The target is a bacterial toxin YdaT domain-containing protein from Enterobacteriaceae: MFAHQSVSRKTDCDISHEDIRCAVRGWAASEGGQEAVAIMIVNAWKAHGSAGLKLPDDTARQKQKIFRWLDGDSPRYREYIRILTPAILDVLPVEFRNRVIAPDLKMLLVTTGMKETSEAIQAVAMDAPEHQKLKEISEGIISMFRLDPSLISPLMDMVTMTLGIV

The starting binder is a nanobody: DVQLQESGGGLVQAGGSLRLSCAASGSISSFRITGWWRQAPGKEREFVARINRYGDTHLADSVKGRFTISIDSAENTLALQMNRLKPEDTAVYYCFALNTKMYWGQGTQVTVSS

The predicted pose of the binder on its target:
Amino acid sequence: MFAHQSVSRKTDCDISHEDIRCAVRGWAASEGGQEAVAIMIVNAWKAHGSAGLKLPDDTARQKQKIFRWLDGDSPRYREYIRILTPAILDVLPVEFRNRVIAPDLKMLLVTTGMKETSEAIQAVAMDAPEHQKLKEISEGIISMFRLDPSLISPLMDMVTMTLGIV
Amino acid sequence: DVQLQESGGGLVQAGGSLRLSCAASGSISSFRITGWWRQAPGKEREFVARINRYGDTHLADSVKGRFTISIDSAENTLALQMNRLKPEDTAVYYCFALNTKMYWGQGTQVTVSS
């Protein structure tokens, strides 16, 4: 929790057009195409209130416009993407989203995870007192969950099933 | 084929509180965005609040400081805590959830008497 508060995060107005373009292009590549990505962006924009833009009802034309705006460099296209950016950030997968809003966050989470996991292992290897082992192991586990918070619930289920804990 | 079911609506005096819940037939945490819209009689549907799967929230200016939106993963529900209710909050409140499709609940009536 507190580690996230120490990381500098960009606001929507600080986010560059290039950062959003790269994140959305990477996302589209991981999905195998642009149409599903465009549909999710438009639906998120509708969930935000459909303000500031005019988009056609047709999904193919929506896709064409959004990716033309992303790929373009005109001030008008940059403004259209700026308007969409809050919606895009809500639906971007965590790996692409973090590249945009918290470019230092990924490195911080990875570095912290490596440190806390190493400290947990060292506490066991050195036969540290029980309370210190509990502290260090819990911090190591928490740091792993912070790498992708969307996985916390399913990971907890998998761990409890695997260890036989109810 | 997601179904959303609101609960917790009712009649309350001005200044009072209500807590709305929305249950989903699937996992509520699997959606990218969840939230609430409302529609007063004779008015267009109006945004109230949303929460994304990272826990980021956004509330309409008219309800900021009075309403709180949250996800309860243990109960698999989306919640809207409504405090210091005003007669102007009287509306049908709709739950929504988004992944590749946008799903809506049937609505729950909230009535705030003066």

The site centres on two helical stretches of the target, one carrying M40, N43, A44, A47 and H48, the other D90, V91, V94 and R97, with L92 and P93 in a connecting loop. Residues are numbered sequentially along each chain, not by an antibody scheme, and every edit is to the binder. All structures and outcomes here come from computation rather than experiment.

## I33F + N99K

In CDR1, I33 rests against the target's A44, D90 and V91, while N99 in CDR3 only grazes its M40. The I33->F + N99->K variant is predicted to bind about as strongly as the start, which remains the running best. The nanobody docks differently, with F33 on target E31 and M40 and K99 lacking a steady partner, so this says little about the original site.

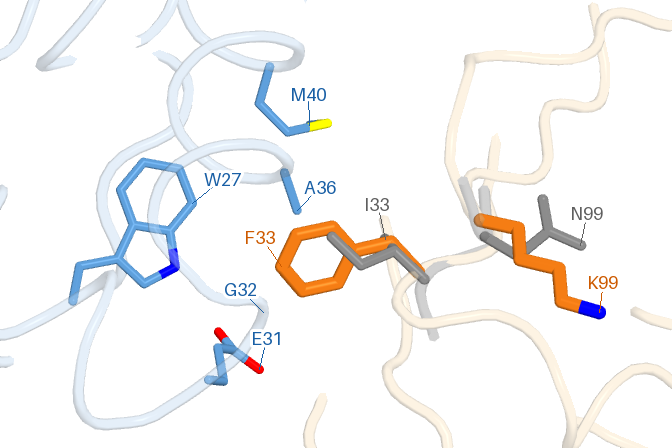
I33->F + N99->K near target E31 and M40, with the old binder laid onto the new pose (old side chains gray, new orange, target blue). Only one of the repeated predictions is pictured each time, with dashes for its possible hydrogen bonds; the text follows the consensus of the predictions, so the two can differ.

## R50E + Y54E

In CDR2, R50 hydrogen-bonds to target H48 and forms a salt bridge with D90. Y54 hydrogen-bonds to the target backbone at L92 and V94 and lies against V94 and R97. Predicted affinity drops with R50->E + Y54->E, and no reliable pose emerges. Acids near D90 may be repelled, though either edit could be responsible.

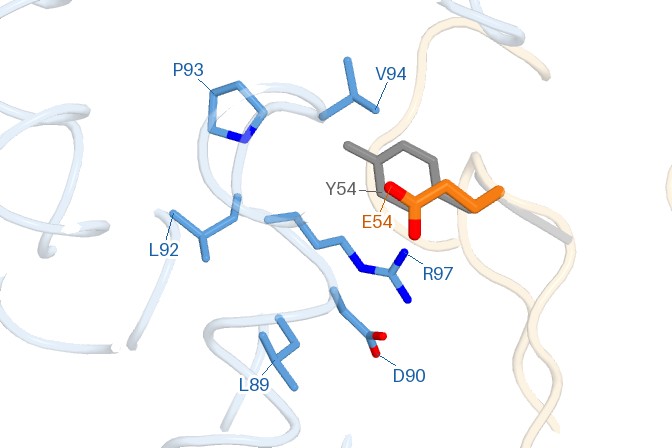
Y54->E laid onto the earlier pose, beside target L92, V94 and R97.

## N52H + N99Y

N52 in CDR2 hydrogen-bonds to target D90, and N99 brushes M40. By the model's reckoning, N52->H + N99->Y makes a far weaker binder, with no trustworthy placement. Histidine may not fit where the smaller amide meets D90, but the two edits cannot be separated.

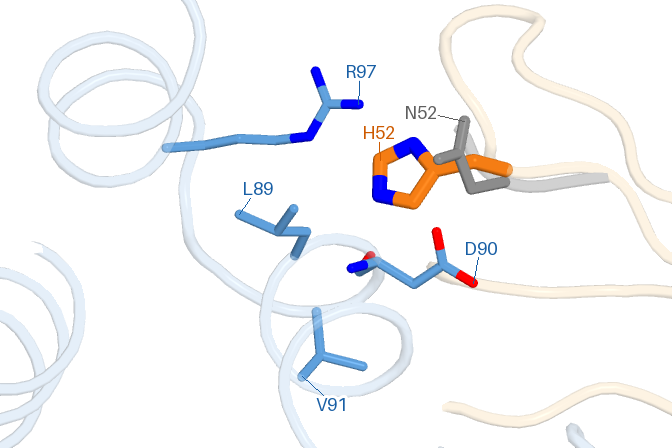
N52->H laid onto the earlier pose, near target D90.

## F96Y + N99S

F96 in CDR3 covers target A47, while N99 has just its light touch on M40. With F96->Y + N99->S, the binder is expected to hold the target about as avidly as the running best, which stays in place. Y96 keeps the packing and adds a hydrogen bond to A47's backbone, and S99 still skims M40. The extra bond may merely replace one to water.

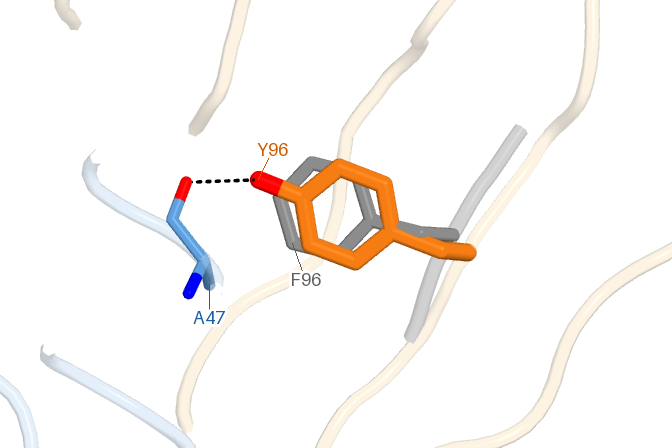
F96->Y beside target A47.

## R53S

R53 in CDR2 makes only glancing contact with target P93, V94 and S150. Set R53->S against the running best, and the predicted advantage goes to the variant by a wide margin, so it carries forward. S53 has no steady contact, but binder N99 gains a backbone hydrogen bond to target N43. Removing a long, charged side chain with no good partner may let the nanobody settle better.

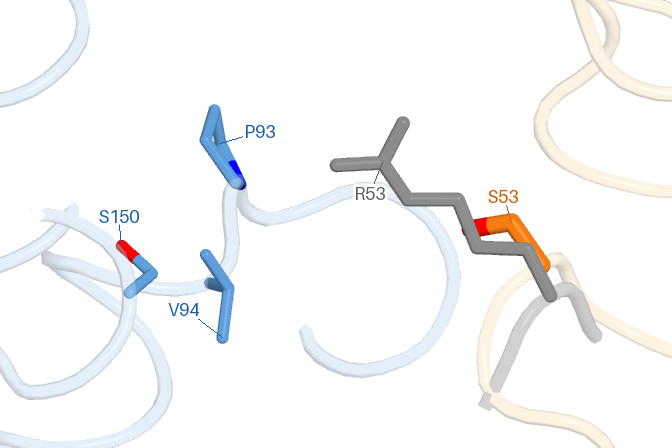
R53->S near target P93, V94 and S150.

## R32K + S53Q

R32 in CDR1 lies across target M40 and V91 and hydrogen-bonds to V91's backbone, while S53 sits free. The R32->K + S53->Q variant is predicted to bind more strongly and becomes the running best. K32 keeps the packing without the bond, and Q53 reaches the backbone of target D90. That new bond may outweigh the losses, which include the I33 contact with V91 and the N99 bond to N43, but neither edit is tested alone.

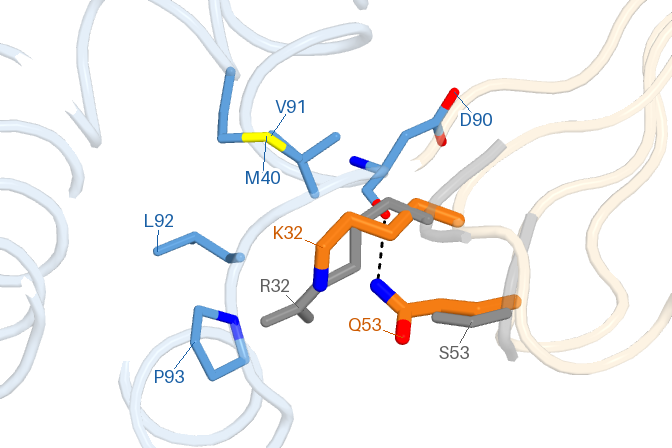
R32->K + S53->Q against target M40, D90 and V91.

## I33V + Y54S

I33 now touches target A44, A47 and D90, and Y54 still bonds to the L92 and V94 backbone. Computed affinity falls sharply with I33->V + Y54->S. V33 retains only D90, S54 hardly reaches R97, and Q53 loses its bond. Both side chains shrink, and new contacts from binder W37 and T100 apparently cannot compensate.

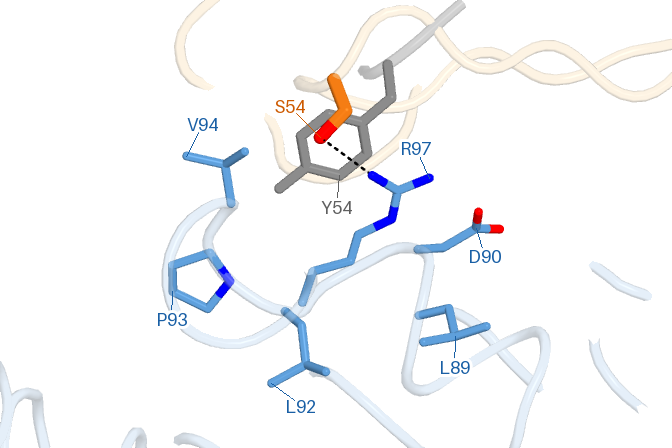
Y54->S beside target L92, V94 and R97.

## Y54S + M102V

Y54 lies against target V94 and R97, and M102 in CDR3 against K46 and A47. The model rates Y54->S + M102->V a much weaker binder than the running best and cannot place it with confidence. Serine at 54 is common to this variant and the previous one, which suggests that the tyrosine matters, although M102->V may contribute.

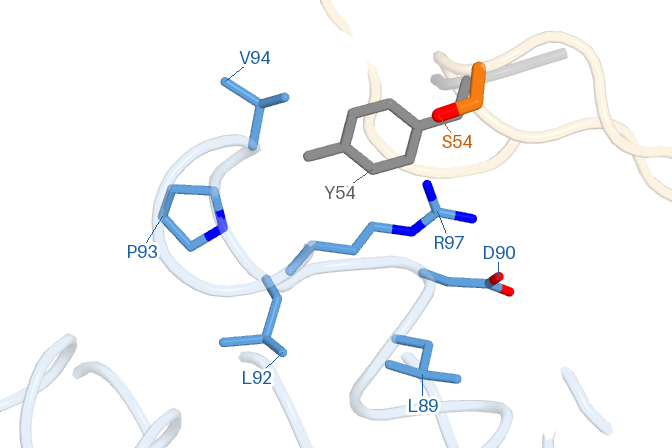
Y54->S laid onto the earlier pose, near target V94 and R97.

## L98M

L98 in CDR3 sits on target N43 and A44. The binder with L98->M is expected to bind more avidly, and it takes over as the running best. M98 extends the contact to M40 and A47, and the N99 bond to N43 returns, though binder M102 leaves A47. A longer, unbranched side chain probably follows the helix surface better.

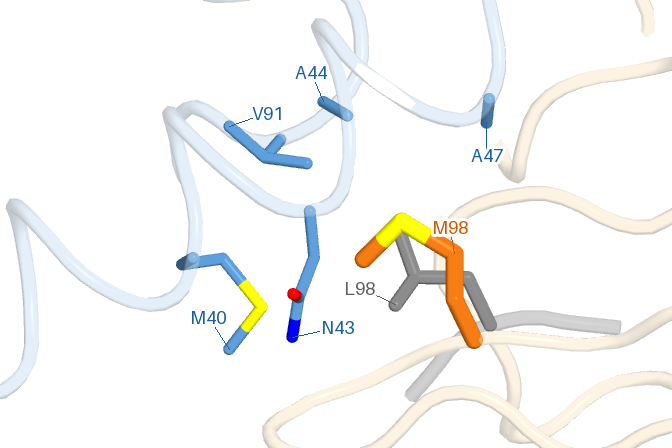
L98->M along target M40, N43, A44 and A47.

## Y54R

Y54 supplies both packing and backbone bonds around target V94. Between Y54->R and the running best, predicted binding favors the running best. R54 bonds to the backbone of target L89 instead and brings its positive charge close to R97. Binder D56 loses its salt bridge to R97, and Q53 its bond to D90. Repulsion and the missing tyrosine contacts likely outweigh gains at binder K32, I33 and R50.

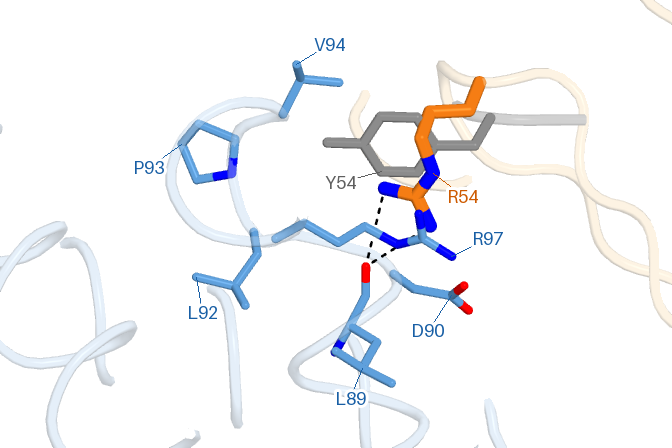
Y54->R near target L89 and R97.

## I33P + Y54E

I33 meets target A44, A47 and D90, with Y54 beside V94 and R97. The I33->P + Y54->E variant is predicted to bind far less strongly, and its pose is unresolved. Proline may distort CDR1, and glutamate, despite the nearby positive R97, cannot offer tyrosine's ring.

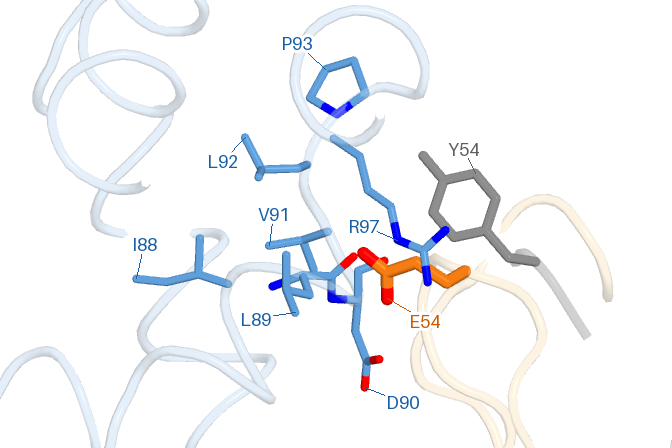
Y54->E laid onto the earlier pose, near target D90 and R97.

## N99Y

N99 hydrogen-bonds through its backbone to target N43. Expected affinity declines with N99->Y. Y99 leans on target M40 and binder M102 regains A47, but the backbone bond is gone. Tyrosine has the same backbone, so its bulk presumably shifts the loop.

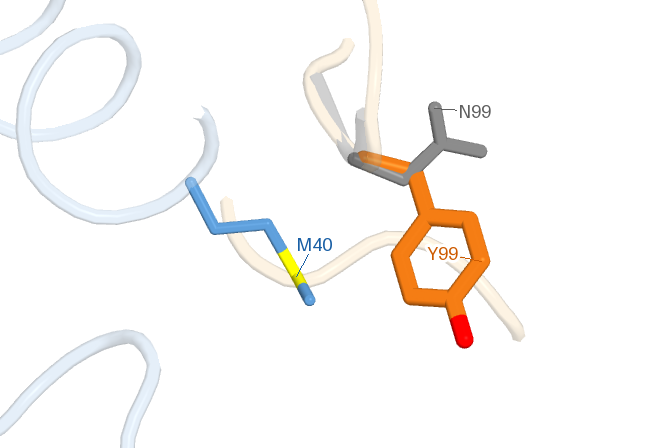
N99->Y beside target M40.

## D56Y + N99F

D56 in CDR2 pairs with target R97, and N99 bonds to N43. In the model, D56->Y + N99->F is a far weaker binder than the running best. Y56 trades the salt bridge for a hydrogen bond to target R9, while F99 only brushes M40 and N43. Losing the charge pair and again putting a ring at 99 could both hurt.

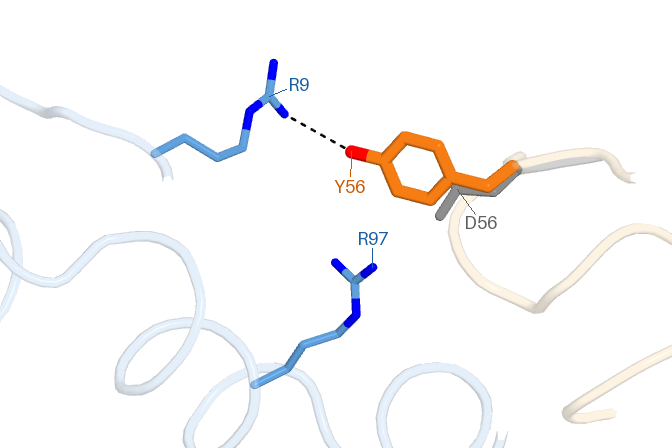
D56->Y near target R9 and R97.

## R50H + T100E

R50 packs against target H48 and hydrogen-bonds to it, and T100 in CDR3 makes a backbone bond to N43. With R50->H + T100->E, the binder is expected to bind much less avidly. H50 touches H48 without the bond, while E100 keeps its own bond and meets M40. Less positive charge near target D90 may matter, but these modest contact changes do not explain so large a drop.

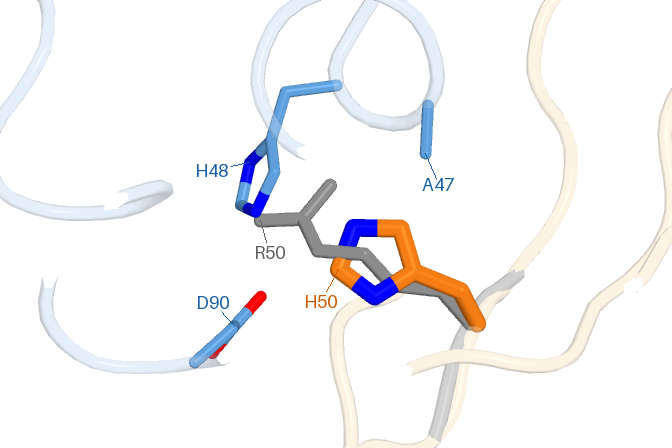
R50->H near target H48 and D90, with the old binder laid onto the new pose.

## F96P

F96 rests on target A47. Comparing F96->P with the running best, the computed advantage lies with the running best. P96 makes no lasting contact, and binder N99 and M102 both let go of target N43. Proline is probably too short to cover A47 and may also disturb the base of CDR3.

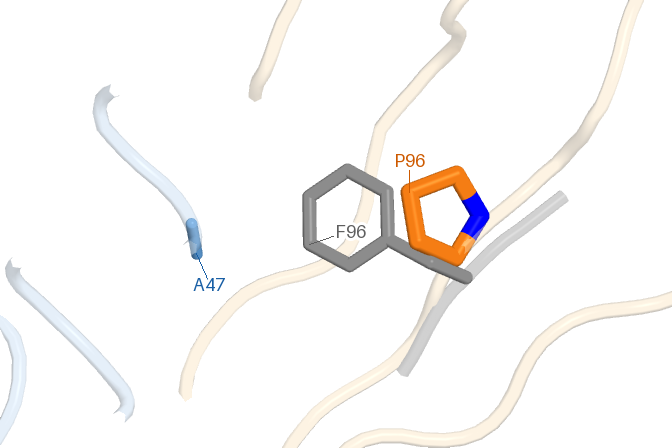
F96->P beside target A47.

## F96V

Again the starting point is F96 on target A47. The F96->V variant is predicted to bind far less strongly. V96 also falls short of the target, and the N99 bond to N43 disappears. Reach seems to matter here, though the contacts do not show why valine fares worse than proline.

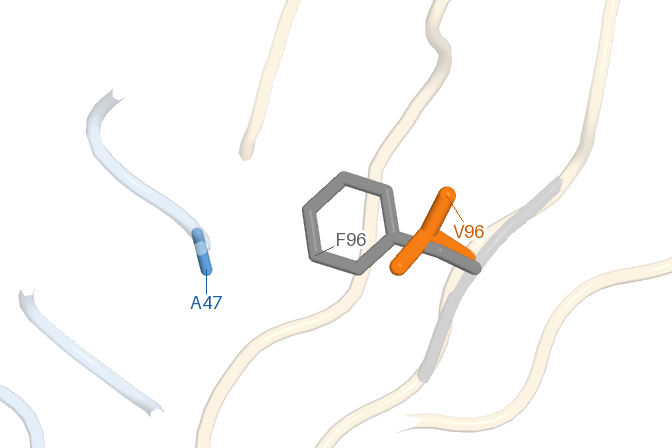
F96->V beside target A47.

## D56E + F96L

D56 forms a salt bridge with target R97, and F96 covers A47. Predicted affinity improves with D56->E + F96->L, making this the running best. The longer E56 bridges both R9 and R97, despite approaching the negative D90. L96 still reaches A47, now joined by binder framework residue W37, so a ring appears unnecessary. Either edit, or both, could account for the gain.

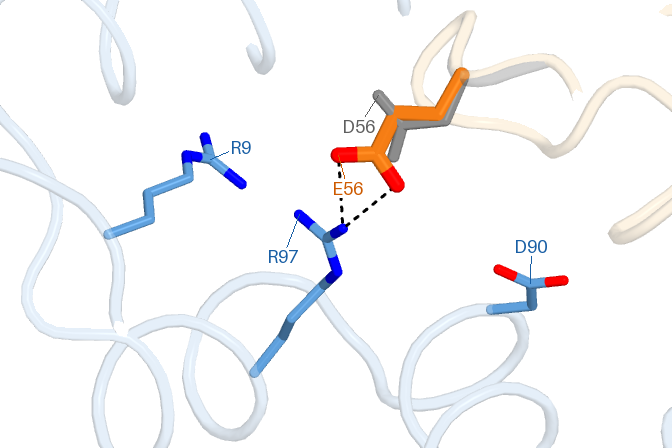
D56->E among target R9, D90 and R97, with the old binder laid onto the new pose.

## The resulting design

The overall best carries R32->K + R53->Q + D56->E + F96->L + L98->M. It has a confidently modelled interface and is predicted to bind far more strongly than the start: DVQLQESGGGLVQAGGSLRLSCAASGSISSFKITGWWRQAPGKEREFVARINQYGETHLADSVKGRFTISIDSAENTLALQMNRLKPEDTAVYYCLAMNTKMYWGQGTQVTVSS

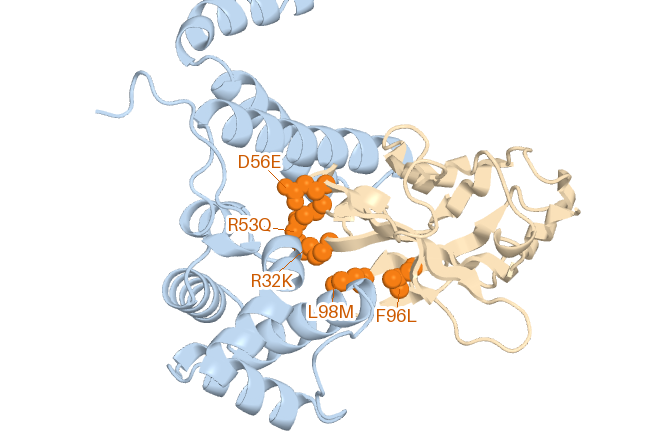
The final complex, with the target pale blue, the binder pale orange and side chains that differ from the start as orange spheres.

## What this target wants

Along the target's M40 to A47 helix, the predictions favor nonpolar side chains with enough reach: methionine at binder position 98, leucine or an aromatic ring at 96, and I33 and W37 alongside. They disfavor proline or valine at 96, and rings at 99, where asparagine preserves a backbone bond to target N43.

Around target D90 to R97, they favor precise polar contacts from CDR2. Tyrosine at 54 combines packing with backbone bonds, and every variant replacing it is predicted to bind less well. Position 56 suits an acid facing target R97, with glutamate also reaching R9. Position 53 does better with neutral serine or glutamine than with arginine. R50 and N52, which engage target H48 and D90, look worth keeping, although both were only changed in paired edits.